The target is an ABM domain-containing protein from Bacteroidales: MEKKTIVARAEVLPGKEQEFISKAEPLIQGTRAEEGNISYNLYQNPSNPTAFIFYEEYKDQNAISVHAASAHFQAFGKAIEGLLASELVIESF

The starting nanobody, numbered sequentially along its chain, is: QGQLVESGGGLVQPGGSLRLSCADAGSFFRLVAVGWYRQAPGKERELVARISFKGSTNYADFVKGRFTISRDNAKSTLYLQMNSLKPEDTAMYYCAKIFGPGDSDDFRYWGQGTRVTVSA

Predicted complex (target, then binder):
């Protein structure tokens, strides 16, 4: 079992920050309820408030796969269409 | 989970053309860059072309203006128009969502690919 860390970076269109945060709430709640999720946190850059990261920790690769297939993850992807200034960046460590 | 399905490959003579398609039934197609990769027998998979979620394109040096990548976000479909094909373009062609410079295999899904063969 190898813990996995995910950092997902989002650049939001100016003026869409609060909507992005609101759309993220169901994602955060649903992800934290996943058996394989260790932690799931959204952070906003205080010097550049359109910049966000999700810092995520999972028990293993299977937990990431379960998360990626979840209804709350799919719904989030749909809900944030039109809110991003640039493409989403997801890295695992 | 959304599976990528490549199509449009085939056998073609040198100088010929093919149009590859890639359908994605999953989510996030519209939020990420997407690209075409290829893998010849005994070689590593390599990027052929990528297109950003806003349509900005980037091509491998070996393409030299012969291929054109495009995306139809309404249909969640990626295309590769391949012209002036050469025998060295013979490979399996794959599409993929591109999650950034670090390239997270944890979120990347590969389809079965579509074979392109260029021979006389």
């Amino acid at each position: 079992m190898e813990k996995k860390t995910i950092v997902a970076r989002a650049e939001v269109l100016p003026g869409k920050e609060q909507e992005f945060i609101s759309k993220a709430e169901p994602l955060i709640q649903g992800t934290r309820a996943e058996e394989g999720n260790i932690s799931y946190n959204l952070y906003q850059n205080p010097s550049n408030p359109t910049a966000f990261i999700f810092y995520e920790e999972y028990k293993d690769q299977n937990a990431i796969s379960v998360h990626a297939a979840s209804a709350h993850f799919q719904a989030f992807g749909k809900a944030i269409e039109g809110l991003l200034a640039s493409e989403l960046v997801i890295e695992s460590f | 989970q959304g599976q990528l399905v490549e199509s449009g490959g085939g056998l073609v003579q040198p100088g010929g053309s093919l149009r590859l398609s890639c359908a994605d039934a999953g989510s996030f197609f519209r939020l990420v860059a997407v690209g075409w990769y290829r893998q010849a027998p005994g070689k590593e998979r390599e990027l052929v072309a990528r297109i950003s979620f806003k349509g900005s394109t980037n091509y491998a040096d070996f393409v030299k203006g012969r291929f054109t990548i495009s995306r139809d976000n309404a249909k969640s479909t990626l295309y590769l128009q391949m012209n002036s094909l050469k025998p060295e373009d013979t490979a399996m062609y794959y599409c993929a969502k591109i999650f950034g410079p670090g390239d997270s295999d944890d979120f990347r899904y590969w389809g079965q690919g579509t074979r392109v063969t260029v021979s006389a």

All structures here are predicted, and every binding outcome is computed from those modelled interfaces rather than measured.

The first mutant is A33→R, in the nanobody's CDR1, where alanine only grazes the target's E87. Predicted affinity increases. The longer arginine rests against E87, probably helped by their opposite charges. Elsewhere, the binder's P101 gains contact with target V89 and E91, while a few other contacts drop away. This mutant becomes the parent, the design that new swaps build on.

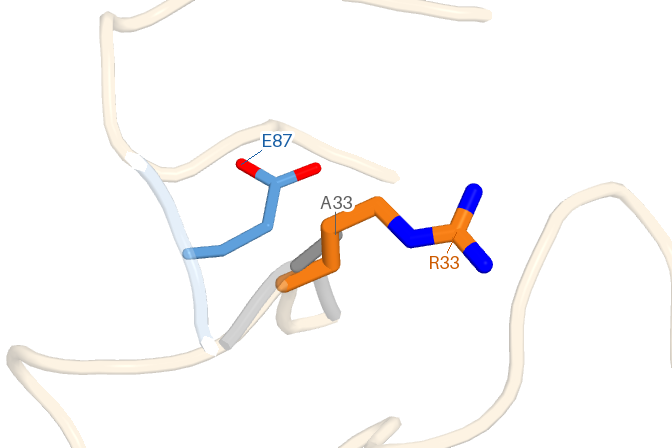
A33→R beside target E87, with the old side chain in gray, the new one in orange and the target in blue. Each close-up shows one of several predicted models, with close polar atoms joined by dashes; some don't hold up in repeat predictions, and the text doesn't count them.

L31→V shortens a CDR1 leucine that touches target G77, I80, L84 and L88. The swap is predicted to be tolerated, with no clear gain, so the parent stays. Valine trades G77 for E81 and keeps the backbone hydrogen bond to L88, which may matter more than side-chain length.

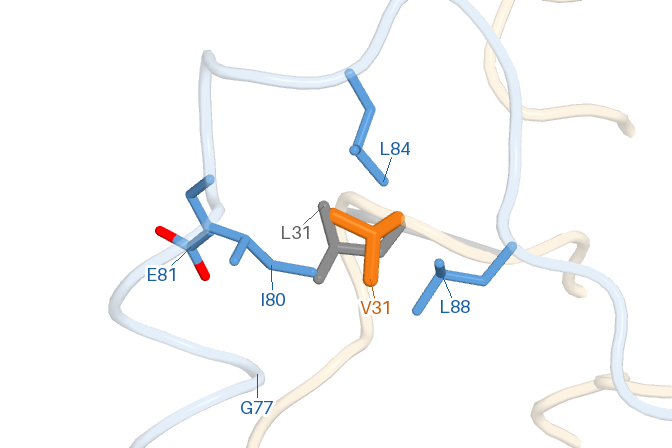
L31→V among target G77, I80, E81, L84 and L88.

D105→R reverses the charge of a CDR3 residue with no stable target contact. The mutant is predicted to bind more tightly and becomes the parent. Arginine finds no stable partner either, so contacts don't explain the gain. Longer-range attraction to the site's glutamates is one possibility.

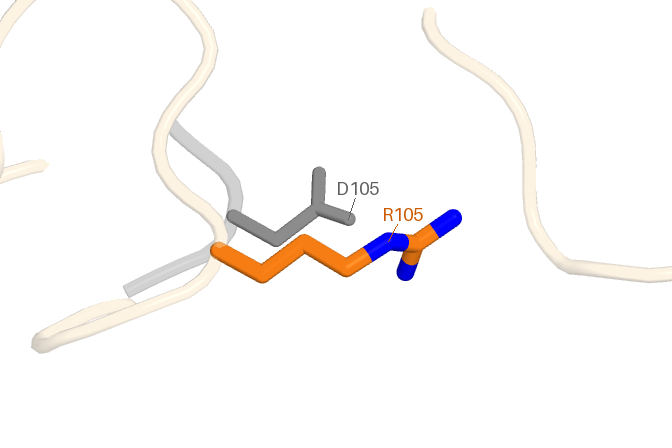
D105→R, with no target residue near enough to draw.

R33→P replaces the arginine lying against target E87. Predicted affinity decreases sharply. Proline still touches E87, but the binder's F53, P101 and F107 lose contact with target A85, V89 and E91, respectively. Losing the positive charge and constraining the backbone could both contribute.

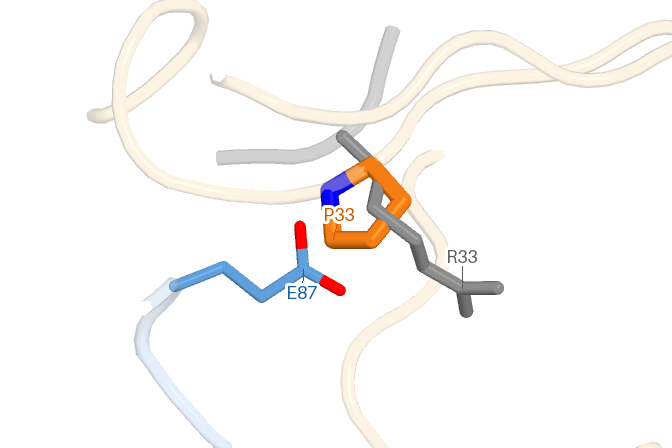
R33→P next to target E87.

In CDR2, F53→M changes a ring that lies along target L84, A85, S86 and E87. Predicted affinity is about the same, and the parent is kept. Methionine gives up A85 but holds the rest, including a backbone hydrogen bond to E87. A flexible hydrophobic chain seems to cover this loop about as well as a ring.

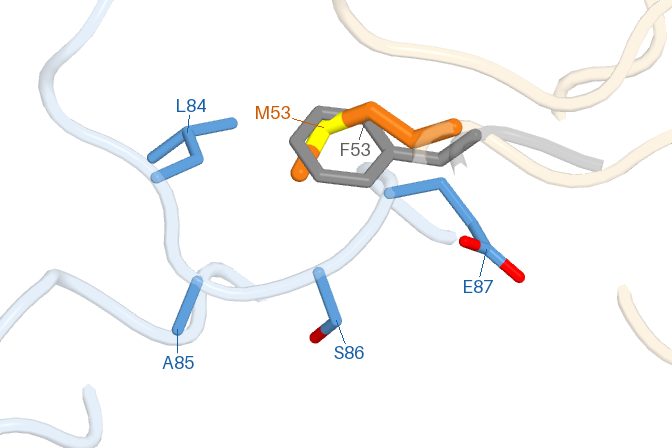
F53→M along target L84, A85, S86 and E87.

F28→W + F99→L + F107→K changes three binder phenylalanines. F28 touches target F73, G77 and L88, F99 pairs its backbone with I90, and F107 sits against I6, I90, E91 and S92. The mutant is expected to be a much weaker binder. L99 preserves its contacts, but W28 keeps only F73 and K107 just brushes S92. A charged lysine probably suits the target's isoleucines poorly, though the swaps cannot be judged separately here.

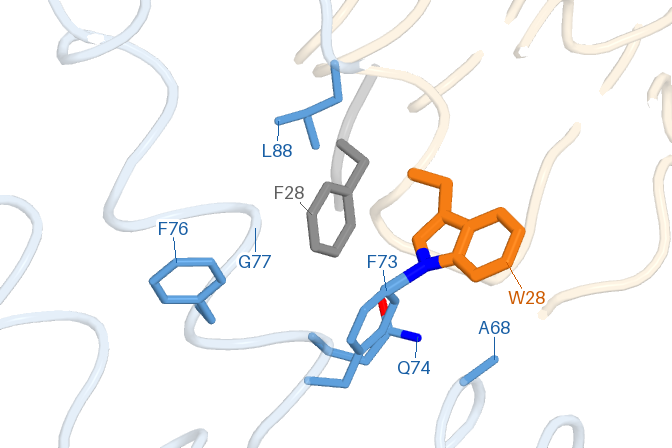
F28→W with target A68, F73, Q74, F76, G77 and L88.

R30→F replaces a CDR1 arginine that forms a salt bridge with target E81. The swap is predicted to be severely damaging. Phenylalanine hardly reaches E81 and offers neither a charge nor a hydrogen bond donor, so the missing salt bridge is the likely cause.

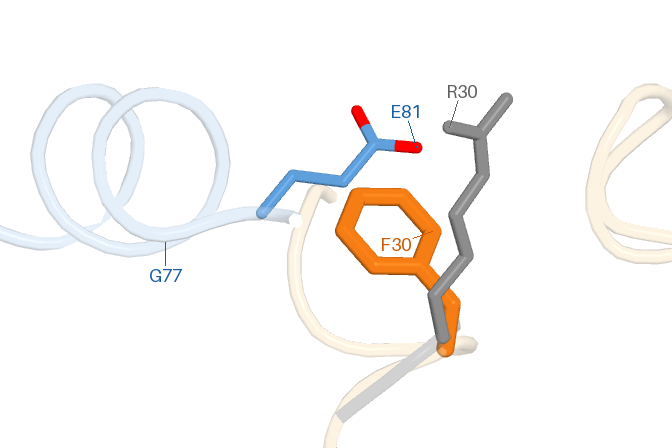
R30→F near target G77 and E81.

R30→N + F99→Y + F107→Y alters that same arginine and the two CDR3 rings that meet target I90. This mutant is predicted to bind far more weakly. N30 hydrogen-bonds to target E81 without the charge pairing, Y99 keeps its contacts, and Y107 has no lasting hold on the target. The lost salt bridge and a poorly accommodated hydroxyl at 107 are both plausible costs.

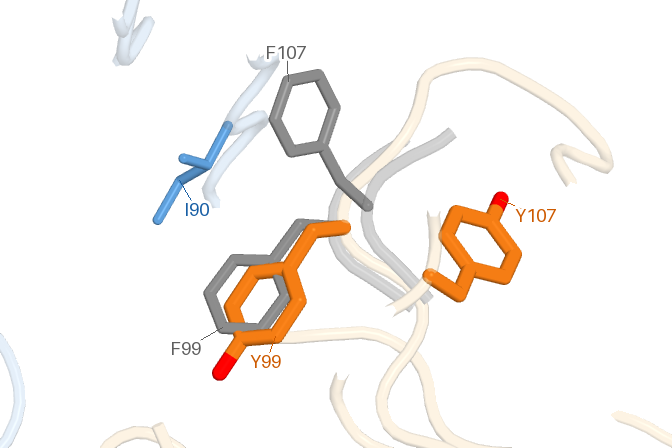
F107→Y and F99→Y by target I90, with the old binder laid onto the new pose.

F107→V changes only the ring that meets target I6, I90, E91 and S92. Predicted affinity decreases steeply. Valine gains a backbone hydrogen bond with I90 but loses the other partners, and the binder's F53 and P101 shed contacts too. Being hydrophobic is apparently not enough here: the position seems to need phenylalanine's size and shape.

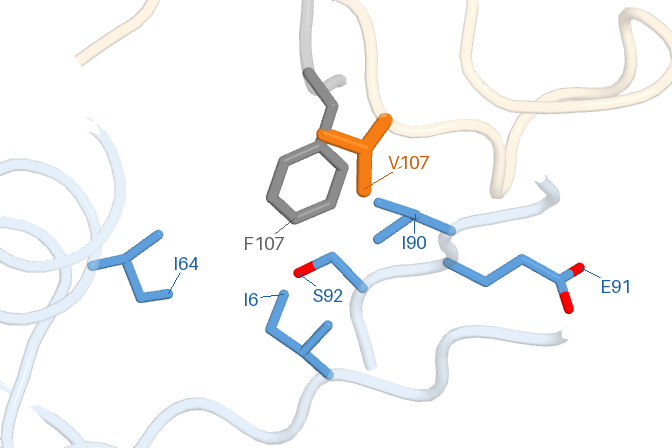
F107→V with target I6, I64, I90, E91 and S92.

F28→G + R33→H + G100→T involves the ring against target F73, G77 and L88, the arginine against E87, and a CDR3 glycine that skims V89 and I90. The combination is predicted to be highly damaging. The nanobody cannot be placed reliably on the target, so there are no new contacts to interpret. Removing the F28 ring is one suspect among the three.

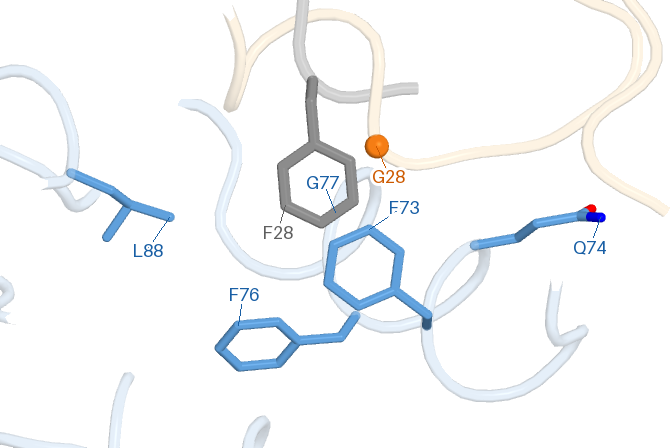
F28→G with target F73, Q74, F76, G77 and L88.

L31→I + R33→A + F53→M revisits the leucine beside target I80 and L84 and two residues that touch E87. The mutant is expected to be a weaker binder. I31 exchanges target G77 for E81, M53 loses L84 and A85, and A33 scarcely meets E87. Since methionine alone is tolerated and arginine outperforms alanine in the first mutant, the reversal at 33 probably contributes.

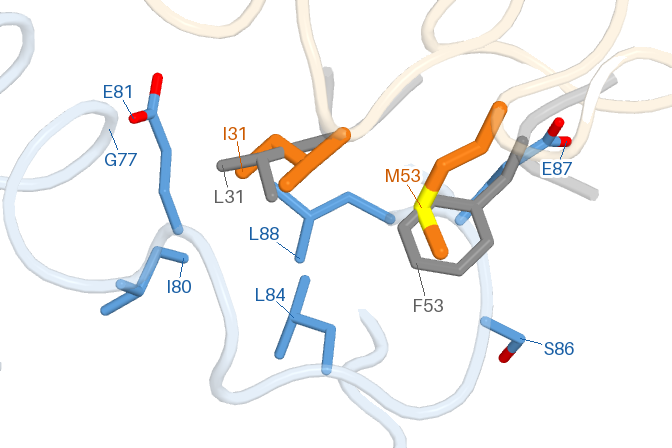
L31→I and F53→M with target G77, I80, E81, L84, S86, E87 and L88.

L31→E + R33→A + R105→G changes the same leucine, the arginine on target E87 and the CDR3 arginine that has no direct partner. Predicted affinity decreases greatly. E31 stays against target L84 and L88 but loses G77 and I80, and A33 again makes only faint contact. All three swaps make the binder more negative, which likely works against it at a glutamate-rich site.

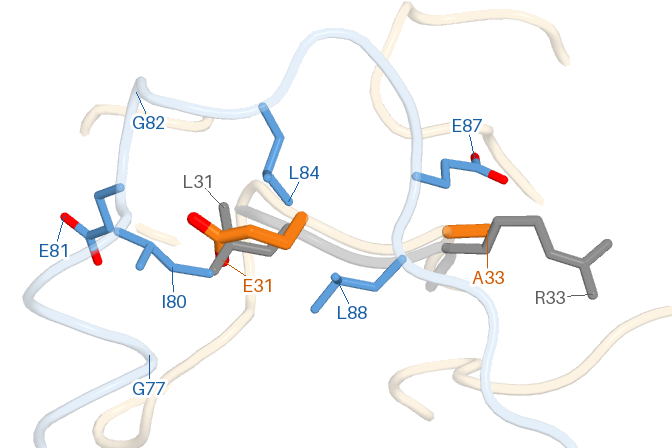
L31→E and R33→A near target G77, I80, E81, L84, E87 and L88.

F28→W + R30→H + F53→Y replaces the ring by target F73, the salt-bridge partner of E81 and the ring along L84 to E87. The mutant is predicted to bind much more weakly. Yet each new residue adds a hydrogen bond to the target backbone, at F73, G77 and L84, respectively. These apparently fail to offset the losses: the salt bridge, binder S27's hydrogen bonds to target Q74, and binder F107's contact with target I6.

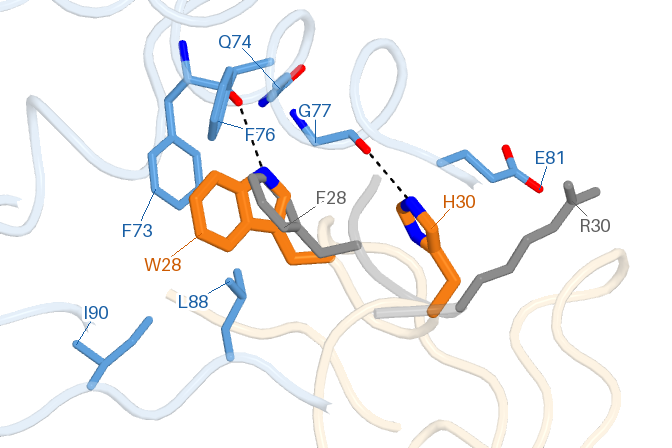
F28→W and R30→H among target F73, Q74, F76, G77, E81, L88 and I90.

Y109→G removes a CDR3 tyrosine that only brushes target A68. The swap is predicted to be very damaging. Glycine makes no stable contact, and the binder's F107 loses target E91. Such small changes hardly explain the drop, so the tyrosine may instead support the shape of CDR3.

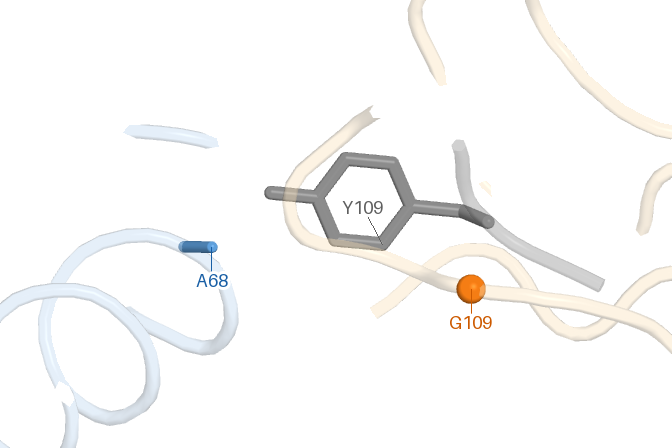
Y109→G near target A68.

F28→H + R33→H + F107→H puts histidine at positions touching target F73, E87 and I90, respectively. The result is expected to be a far weaker binder. No trustworthy bound arrangement emerges, leaving the cause uncertain. Histidine is more polar than phenylalanine and mostly uncharged at neutral pH, so it may stand in poorly for both the rings and the arginine.

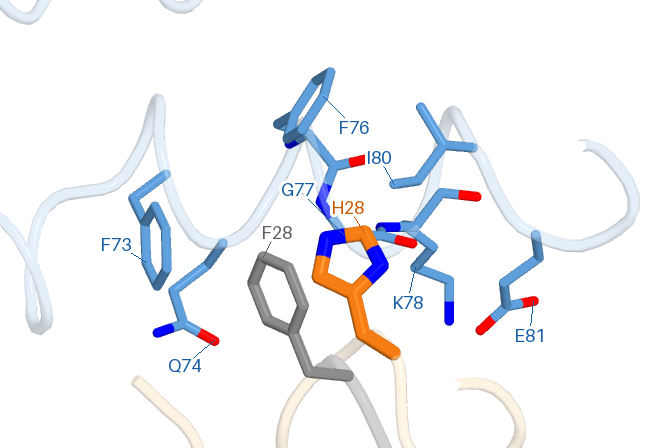
F28→H near target F73, F76, G77 and I80, with the mutant laid onto the earlier design's pose.

L31→V + S52→R + F53→M combines the earlier valine and methionine swaps near target L84 with a change to a CDR2 serine that grazes E87. The combination is predicted to be advantageous, and all three swaps pass into the new parent. R52 forms a salt bridge with E87, M53 lies along A85 to E87, and V31 keeps L84 and the backbone bond to L88. The salt bridge is the likeliest source of the gain, since the other swaps are neutral individually, but S52→R is not tested alone.

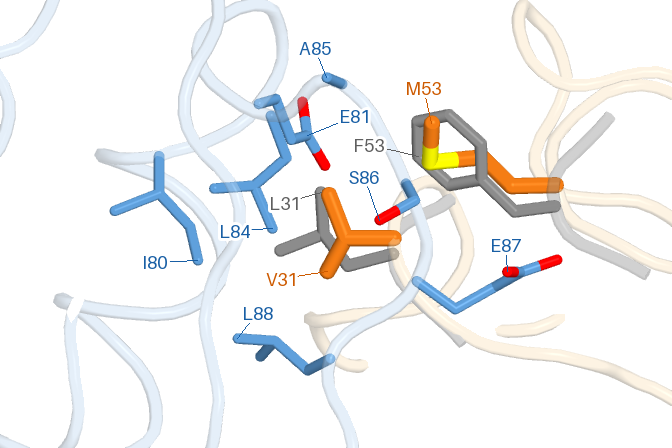
L31→V and F53→M with target I80, E81 and the stretch from L84 to L88.

R33→N puts a shorter, neutral side chain in place of the CDR1 arginine touching target E87. Predicted affinity decreases, so arginine stays. Asparagine still meets E87, which suggests that charge or reach matters beyond simple contact, even with the binder's R52 engaging the same glutamate.

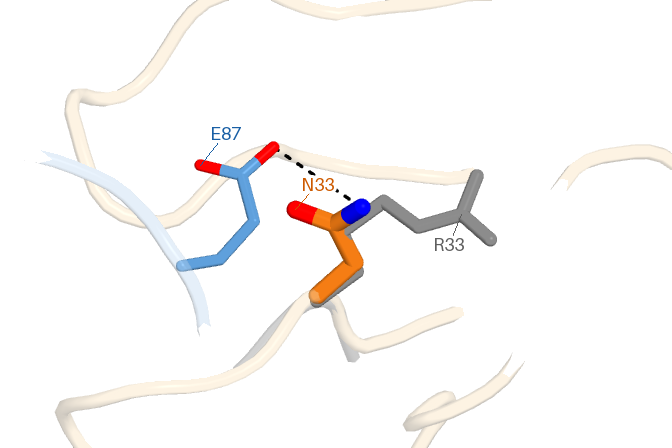
R33→N beside target E87.

The best design carries L31→V + A33→R + S52→R + F53→M + D105→R and is predicted, with a confidently modelled interface, to bind far more tightly than the start: QGQLVESGGGLVQPGGSLRLSCADAGSFFRVVRVGWYRQAPGKERELVARIRMKGSTNYADFVKGRFTISRDNAKSTLYLQMNSLKPEDTAMYYCAKIFGPGDSRDFRYWGQGTRVTVSA

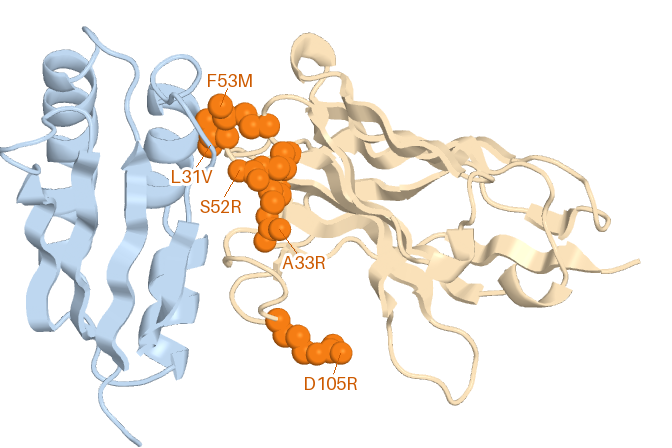
The final complex, with the target in pale blue, the binder in pale orange and the side chains that differ from the start as orange spheres.

The predictions favor a binder that meets this target's glutamates with positive charge: R30 paired with target E81, and R33 and R52 at target E87. Arginine also beats aspartate at binder position 105, despite having no direct partner. For the hydrophobic patches, they favor phenylalanine at 107, against target I6 and I90, and probably at 28, against F73, F76 and L88, although F28 is only changed alongside other residues.

Binder positions 31, 53 and 99 supply backbone hydrogen bonds to target L88, E87 and I90, while S27 hydrogen-bonds to target Q74. Leucine or valine suits 31, and phenylalanine or methionine suits 53. The predictions argue against removing the arginines, adding negative charge, making the rings at 28 and 107 smaller or more polar, putting proline at 33, or cutting Y109 down to glycine just because it makes so little contact.